# Fitting a minibinder to a PRC-barrel protein, swap by swap

A lone tryptophan sits among the leucines, valines and alanines of a mostly helical patch on our target, a PRC-barrel domain-containing protein. Facing it is a helical minibinder of 75 residues. Every structure and outcome here is computed, with no experiment behind it.

Target: MRRDRFSGRIAGVGSRSGVRVVVGHWVDSPLGSFTDVMVAEPDGTRVLLAPTQEVADFVATTYRFDRVVIGPVAGVVSGSGRRSAWEVSSAELRLSVRVGRRTLLGWALRLVPRAVATAPAWTAVTDPVARVLLRGVRTRGSAAHGRREFYGATDHHRVRSATGTWQGTDLGPLAPVSPEPGFGFGSTPERPSVTTLTSTVEVPGG

Starting binder: DDIIEKFVRKMIELVKKFKNSKDREEKMEIFIEMAAAVGFDFRKYFKENGLKPTEKNVEKFFEEFLKRYKRRLRQ

Predicted starting complex, target first:
């Protein structure tokens, strides 16, 4: 059994246009540093924006999409904590996210030592808690090819604002991530947020 | 009683409280108690046993915890 670890942050936002966006900003992973974006269009079409085919293939083992776009995806996160800002761009997306205050969940997560928080075994506790407290969010699950994925969250912040365009059309003001985007596993909380985490992927046979 | 046994009893009580609560804010408070308990008992266990929190040692801690947890639920 081999374990691959991805450390970074996930930002989930909705918009008045009905476009919902989930950005993965990964700073330490077997695939290097990269940004990927999952976009749900108002009609429910699910789009993956990935910088390389390798990243796209990895993300698609866990999540489902109707269209995959391979091409440069720039993700710049400046600052830290509640003053951080995200600038995300690709051929079809321009997104600016301003991070807000640490949530009560974020403060609770900081009570858990990092070694515990990022251990797959801890998700036995966090998974049922997330399902109830975050209305169906999961922290463990199965992926394609017998893989298992475990989200080890270490911090959680509100999103203060989000602006940008999708395919040239203004997103409009920040809104809840609703309806649920349909990407699958791990689903983003309805209230816009940024989660700091280490994701562990167990690969059979190693 | 050793540290893991005390931690197991505490977690069983907190899980029961979480399941029985009907209020989301109360469930969040119970989760905060769980987080605090694991942080305290984890540090105490590793300090008293002279262990570093390597991935291997953390896995052993949880394996022992789950073993004792399941045993107590069957009693």
């Amino acid at each position: 059994m081999r374990r691959d670890r991805f450390s970074g942050r996930i930002a989930g936002v909705g918009s008045r246009s009905g476009v919902r966006v989930v950005v993965g900003h990964w700073v330490d992973s077997p695939l290097g540093s990269f940004t990927d974006v999952m976009v749900a269009e108002p009609d429910g079409t699910r789009v993956l924006l990935a910088p390389t085919q390798e990243v796209a293939d990895f993300v698609a083992t866990t999540y489902r999409f109707d269209r995959v776009v391979i091409g440069p995806v720039a993700g710049v996160v400046s600052g830290s904590g509640r003053r951080s800002a995200w600038e995300v761009s690709s051929a079809e997306l321009r997104l600016s996210v301003r991070v807000g205050r640490r949530t009560l969940l974020g403060w609770a997560l900081r009570l858990v030592p990092r070694a515990v928080a990022t251990a797959p075994a801890w998700t036995a506790v966090t998974d049922p808690v997330a399902r109830v407290l975050l209305r169906g969010v999961r922290t463990r699950g199965s992926a394609a090819h017998g893989r298992r994925e475990f989200y080890g969250a270490t911090d959680h912040h509100r999103v203060r604002s989000a602006t940008g365009t999708w395919q040239g059309t203004d997103l409009g003001p920040l809104a809840p991530v609703s309806p649920e985007p349909g990407f699958g596993f791990g689903s983003t909380p309805e209230r816009p947020s940024v989660t700091t985490l280490t994701s562990t992927v167990e690969v059979p046979g190693g | 009683d050793d540290i893991i046994e005390k931690f197991v009893r505490k977690m069983i009580e907190l899980v029961k409280k979480f399941k029985n609560s009907k209020d989301r804010e109360e469930k969040m408070e119970i989760f905060i108690e769980m987080a605090a308990a694991v942080g305290f008992d984890f540090r105490k266990y590793f300090k008293e046993n002279g262990l570093k929190p390597t991935e291997k040692n953390v896995e052993k801690f949880f394996e022992e915890f789950l073993k004792r947890y399941k045993r107590r639920l069957r009693q």

That tryptophan is W122. Residues numbered above 100 belong to the target, as do R3 and R5; all others named are the binder's. Each step edits the best design so far, and only improvements carry forward.

## Step 1: M11N/A35N

The binder's M11, in helix 1, has no steady target contact, while A35 in helix 2 rests on the target's L111. Would ordering M11N/A35N give me a better binder?

Result: No, a far worse one is predicted. The variant has no reliable placement on the target, so there are no contacts to show which swap is responsible.

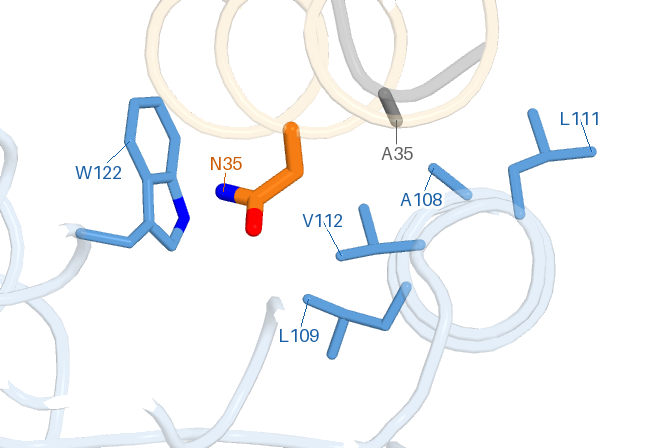
A35N near target residues A108, L111 and V112, with the old side chain gray, the new one orange and the target's residues blue. The close-ups each come from a single predicted structure, whose polar contacts are dashed; the text counts only contacts that most of the models share.

## Step 2: R9E/V15M/G39A

R9 and V15 in helix 1 make no lasting contact, and G39 in helix 2 grazes the target's L111 and P113. Does this variant hold on as well as before?

Result: Yes, and it is predicted to hold even better. M15 reaches V125 and P128, A39 settles on P113, and E9 has no partner. F62 and L66 gain contacts with A119 and A121 respectively, though E55 loses its salt bridge to R3. Added nonpolar contact may help, as may alanine's preference for helices. All three swaps carry forward.

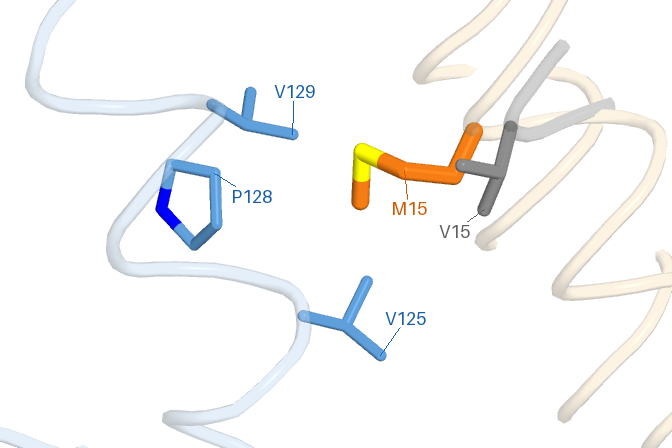
V15M with target residues V125, P128 and V129.

## Step 3: M28A/F31I

In helix 2, M28 lies against the target's L104, L105 and L133, and F31 against L105, A108, L109 and V129. Is binding better after M28A/F31I, or not?

Result: Not. Predicted binding is far worse, with no dependable bound arrangement. Shrinking both side chains probably leaves this leucine-rich surface poorly filled, though their effects can't be separated.

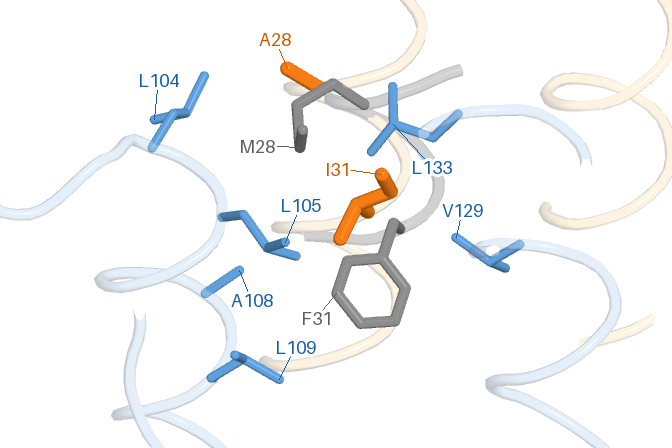
M28A and F31I with target residues L104, L105, L109 and L133.

## Step 4: F65Q/Y69S

In helix 3, F65 touches the target's V125, while Y69 has no steady partner. Would ordering F65Q/Y69S improve on what I have now?

Result: No, the prediction is a roughly equivalent binder. Neither new residue engages the target, and L66 leaves A121, which suggests these contacts are dispensable here. The swaps are not kept.

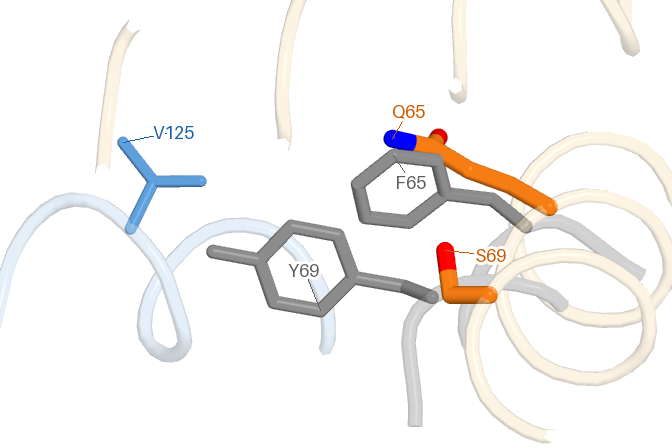
F65Q and Y69S with target residue V125.

## Step 5: A36F/L66I

A36 in helix 2 brushes the target's L111, and L66 in helix 3 rests on A121. Does the A36F/L66I variant still hold onto the target as well?

Result: No, it is expected to hold less well. F36 presses on L111, but I66 only skims A121 and A124, while M15 loses P128 and A39 loses P113. One added contact may come at the expense of the wider fit.

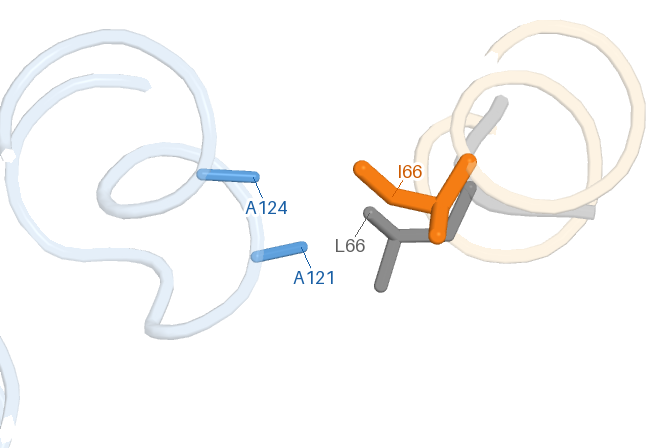
L66I with target residues A121 and A124.

## Step 6: K27L/M34Y/F42Y

Along helix 2, K27 meets the target's V132 and L133, M34 lightly touches W122, V125 and V129, and F42 covers P113 and V116. Is binding better after these swaps, or not?

Result: Not. It is computed to be far worse, and the binder finds no convincing position. The tyrosines may crowd the interface or bury hydroxyls against nonpolar surface, but no single swap can be blamed.

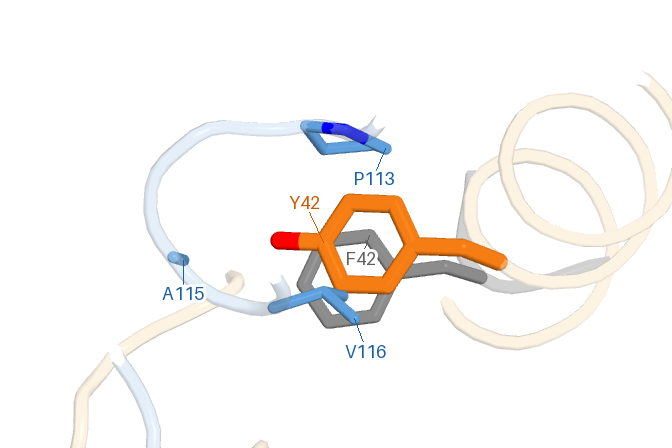
F42Y with target residues P113, A115 and V116.

## Step 7: A35Y/R43F/V58E

A35 sits on the target's L111, R43 in helix 2 has no steady contact, and V58 in helix 3 meets A115. Would ordering this variant get me a better binder?

Result: No, a much worse one, by prediction. Its placement is uncertain. Tyrosine may be too large for position 35, and glutamate may put a charge against a nonpolar spot.

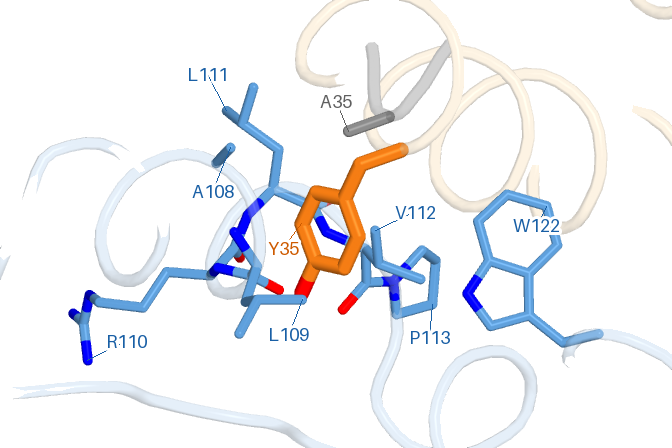
A35Y, laid onto the earlier design's pose, with target residues A108, L111, V112 and W122.

## Step 8: R24K/F42S

R24 in helix 2 hydrogen-bonds to the target's backbone at V132 and L133, and leans on L133 near the similarly charged R135. F42 covers P113 and V116. Does R24K/F42S hold on as well as before?

Result: Yes, about as well in the prediction, so it is not kept. K24 just brushes L133 and S42 just brushes V116, while V58 picks up V116. That gain may compensate, or the original contacts may matter little.

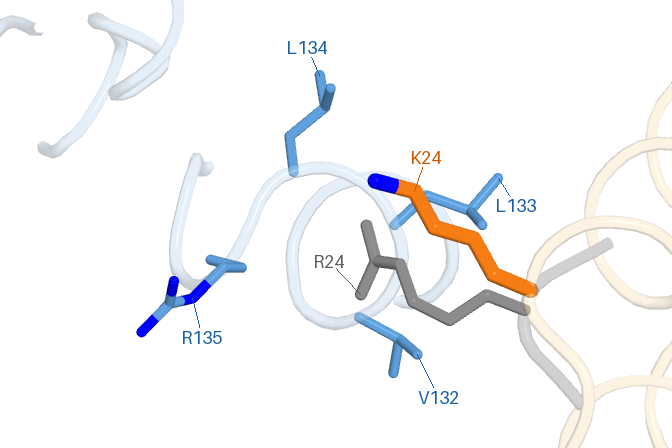
R24K with target residues V132, L133 and R135.

## Step 9: M15L/K27F/R43V

M15 touches the target's V125 and P128, K27 lies along V132 and L133, and R43 has no regular partner. Is binding better after this trio, or not?

Result: Not. Modelled binding is far worse, with no trustworthy pose. A rigid ring at position 27 could be hard to accommodate, but the cause is unresolved.

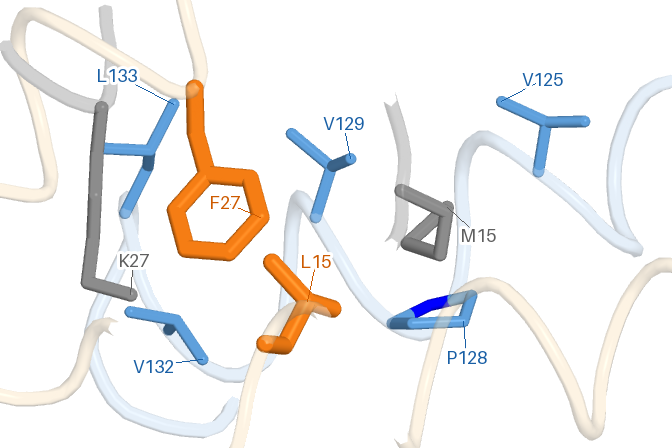
M15L and K27F, laid onto the earlier design's pose, with target residues V125, P128, V132 and L133.

## Step 10: F18M/A35K/F62V

F18 in helix 1 contacts the target's V129, V132 and L133, and A35 contacts L111. F62 in helix 3 spans V116, A119, A121 and W122. Would ordering F18M/A35K/F62V give me a better binder?

Result: No, a far worse one is expected, and it cannot be placed with confidence. Two rings disappear while a long, charged side chain arrives beside nonpolar residues; any of these could contribute.

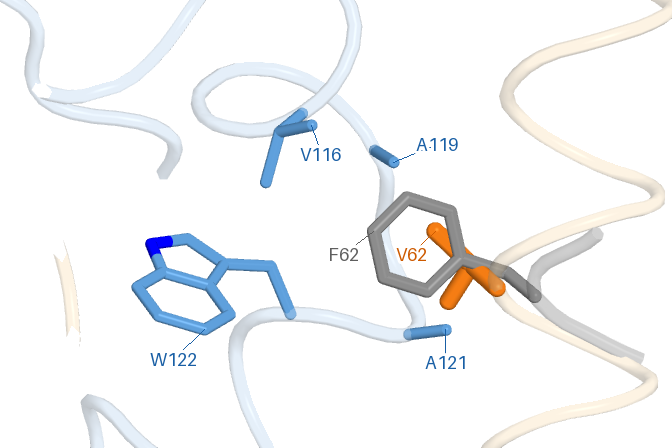
F62V, laid onto the earlier design's pose, with target residues V116, A119, A121 and W122.

## Step 11: R24D/F42W

R24 bonds to the target's backbone at V132 and L133, close to R135, and F42 lies over P113 and V116. Does the R24D/F42W variant keep its hold?

Result: No, its predicted hold is far weaker. D24 forms a salt bridge with R135, but W42 makes no steady contact. A39 trades P113 for L111, V38 loses V112, and E59 loses its bridge to R3. The new charge pair apparently cannot offset the disruption elsewhere.

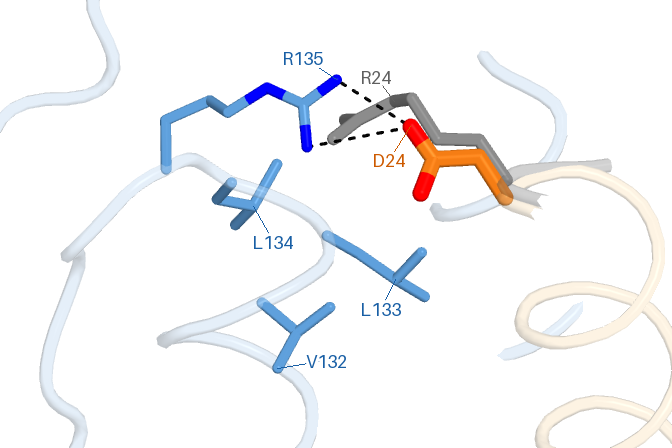
R24D with target residues V132, L133 and R135.

## Step 12: M28I/V58M/E59D

M28 touches the target's L104, L105 and L133. In helix 3, V58 meets A115 and E59 forms a salt bridge with R3. Is binding better after these swaps, or not?

Result: Not. It is predicted to be worse. M58 and D59 keep those partners, but I28 misses L105 and the binder's I32 loses L104. This hints that flexible methionine fits the leucine cluster better than branched isoleucine, though the swap isn't tested alone.

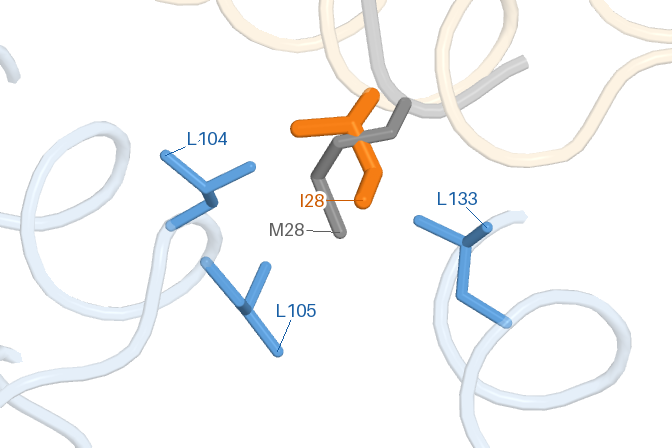
M28I with target residues L104, L105 and L133.

## Step 13: A39L

A39 sets its methyl group against the target's P113. Would ordering A39L give me a better binder than I have now?

Result: No, the prediction is a worse binder. L39 reaches both L111 and P113, but V38 loses V112, F62 loses A119, and R24 no longer leans on L133. The larger side chain probably acts as a wedge where the surfaces need to sit close.

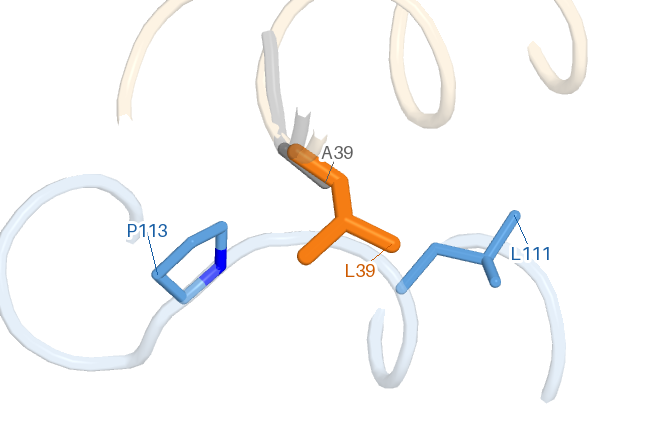
A39L with target residues L111 and P113.

## Step 14: F18I/A35F

F18 nestles against the target's V129, V132 and L133, and A35 against L111. Does F18I/A35F hold onto the target as well as before?

Result: No, it is modelled to hold far less well, with no settled pose. As with tyrosine and lysine, bulk at position 35 is a suspect, although losing the F18 ring could also matter.

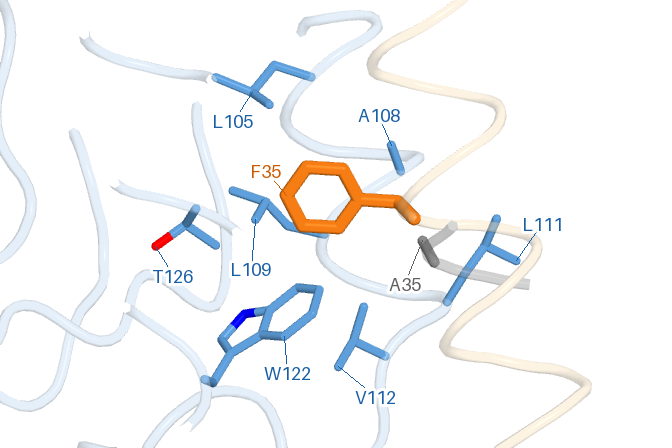
A35F with target residues A108, L109, L111, V112 and W122.

## Step 15: K27V

K27 lays its long side chain against the target's V132 and L133. Is binding better after K27V, or not?

Result: Better, yes, as predicted binding goes, and K27V carries forward. V27 keeps both partners. F18 shifts from L133 to P128, while M15 lets go of V125 and P128. A compact, uncharged side chain probably suits this greasy spot better than lysine. Leucine and phenylalanine appear here only alongside other swaps, so their poor showing sets no firm size limit.

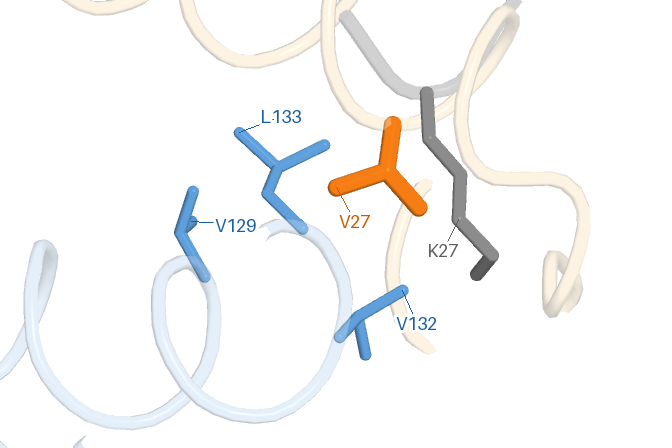
K27V with target residues V129, V132 and L133.

## Step 16: A35N/F62L

A35 rests on the target's L111, and F62 spreads across V116, A119, A121 and W122. Would ordering A35N/F62L give me a better binder?

Result: Yes, a better binder is predicted, and both swaps are kept. N35 hydrogen-bonds to the backbone of A108 and touches L111 and V112, while L62 retains V116 and A121. M11 and F65 gain V125 and V58 gains V116, though V38 loses V116 and A39 loses P113. Asparagine seems small enough to fit while finding a polar partner, but the credit belongs to the pair.

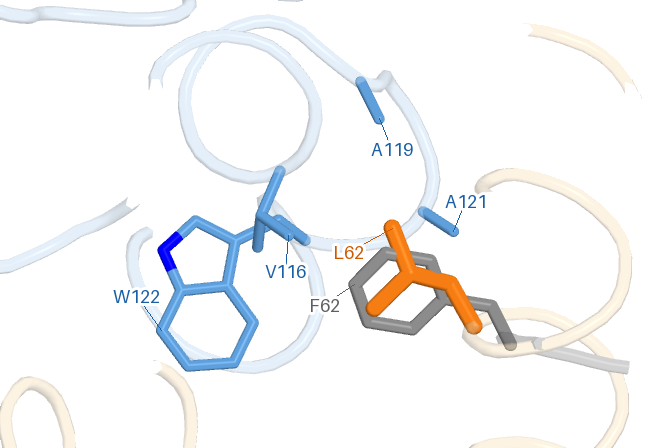
F62L with target residues V116, A119, A121 and W122.

## Step 17: M11N

In the best design so far, M11 lies against the target's W122 and V125. Does the M11N variant still hold on as well?

Result: No, it is predicted to hold less well. N11 makes no steady contact, and new contacts from M15 to P128 and M34 to V125 apparently fail to compensate. A short, polar side chain likely cannot replace methionine on this nonpolar surface. M11N may therefore contribute to the loss in step 1, although M11 has no steady contact there.

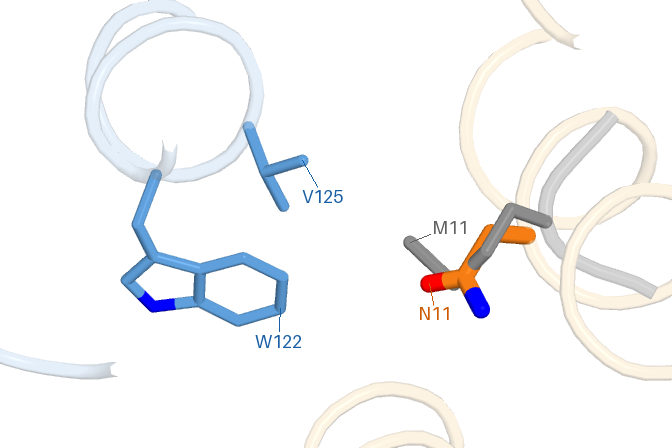
M11N with target residues W122 and V125.

## The final design: R9E/V15M/K27V/A35N/G39A/F62L

The best design overall comes from step 16. Its modelled interface is confident, and it is predicted to bind far better than the start.

Final binder: DDIIEKFVEKMIELMKKFKNSKDREEVMEIFIEMNAAVAFDFRKYFKENGLKPTEKNVEKFLEEFLKRYKRRLRQ

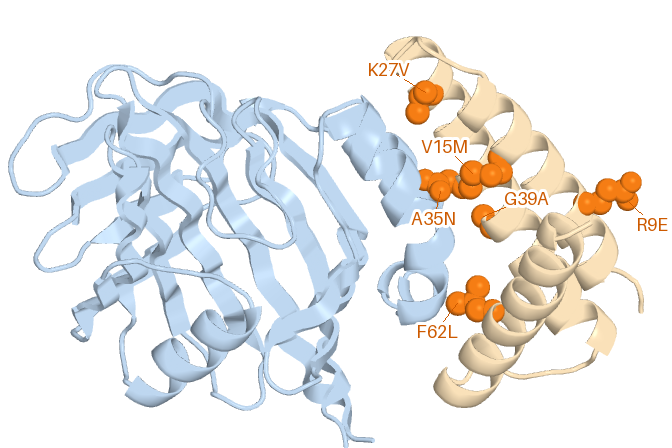
The whole final complex, with the target pale blue, the binder pale orange and side chains that differ from the start as orange spheres.

## What this target wants

The predictions favor a close-fitting nonpolar face built around binder helix 2. M28, F31 and I32 cover the target's leucine-rich stretch from L104 to L109, and the variants that change M28 or F31 all fare worse. F18 and a compact V27 cover the patch around V132. Near W122, the predictions favor methionine over asparagine at position 11, with V38 also touching the ring and V58 and L62 covering V116 nearby.

Polar groups appear to fit where they have a partner: N35 with the A108 backbone, E55 with R5, and E59 with R3. Positions 24, 42, 65 and 69 tolerate some substitutions without gain.

The predictions favor small side chains at positions 35 and 39, namely alanine or asparagine at the first and alanine at the second. They argue against leucine at 39 and, less directly, against large residues at 35. They also caution against chasing a single contact, since an added salt bridge or nonpolar touch can come with a worse fit overall.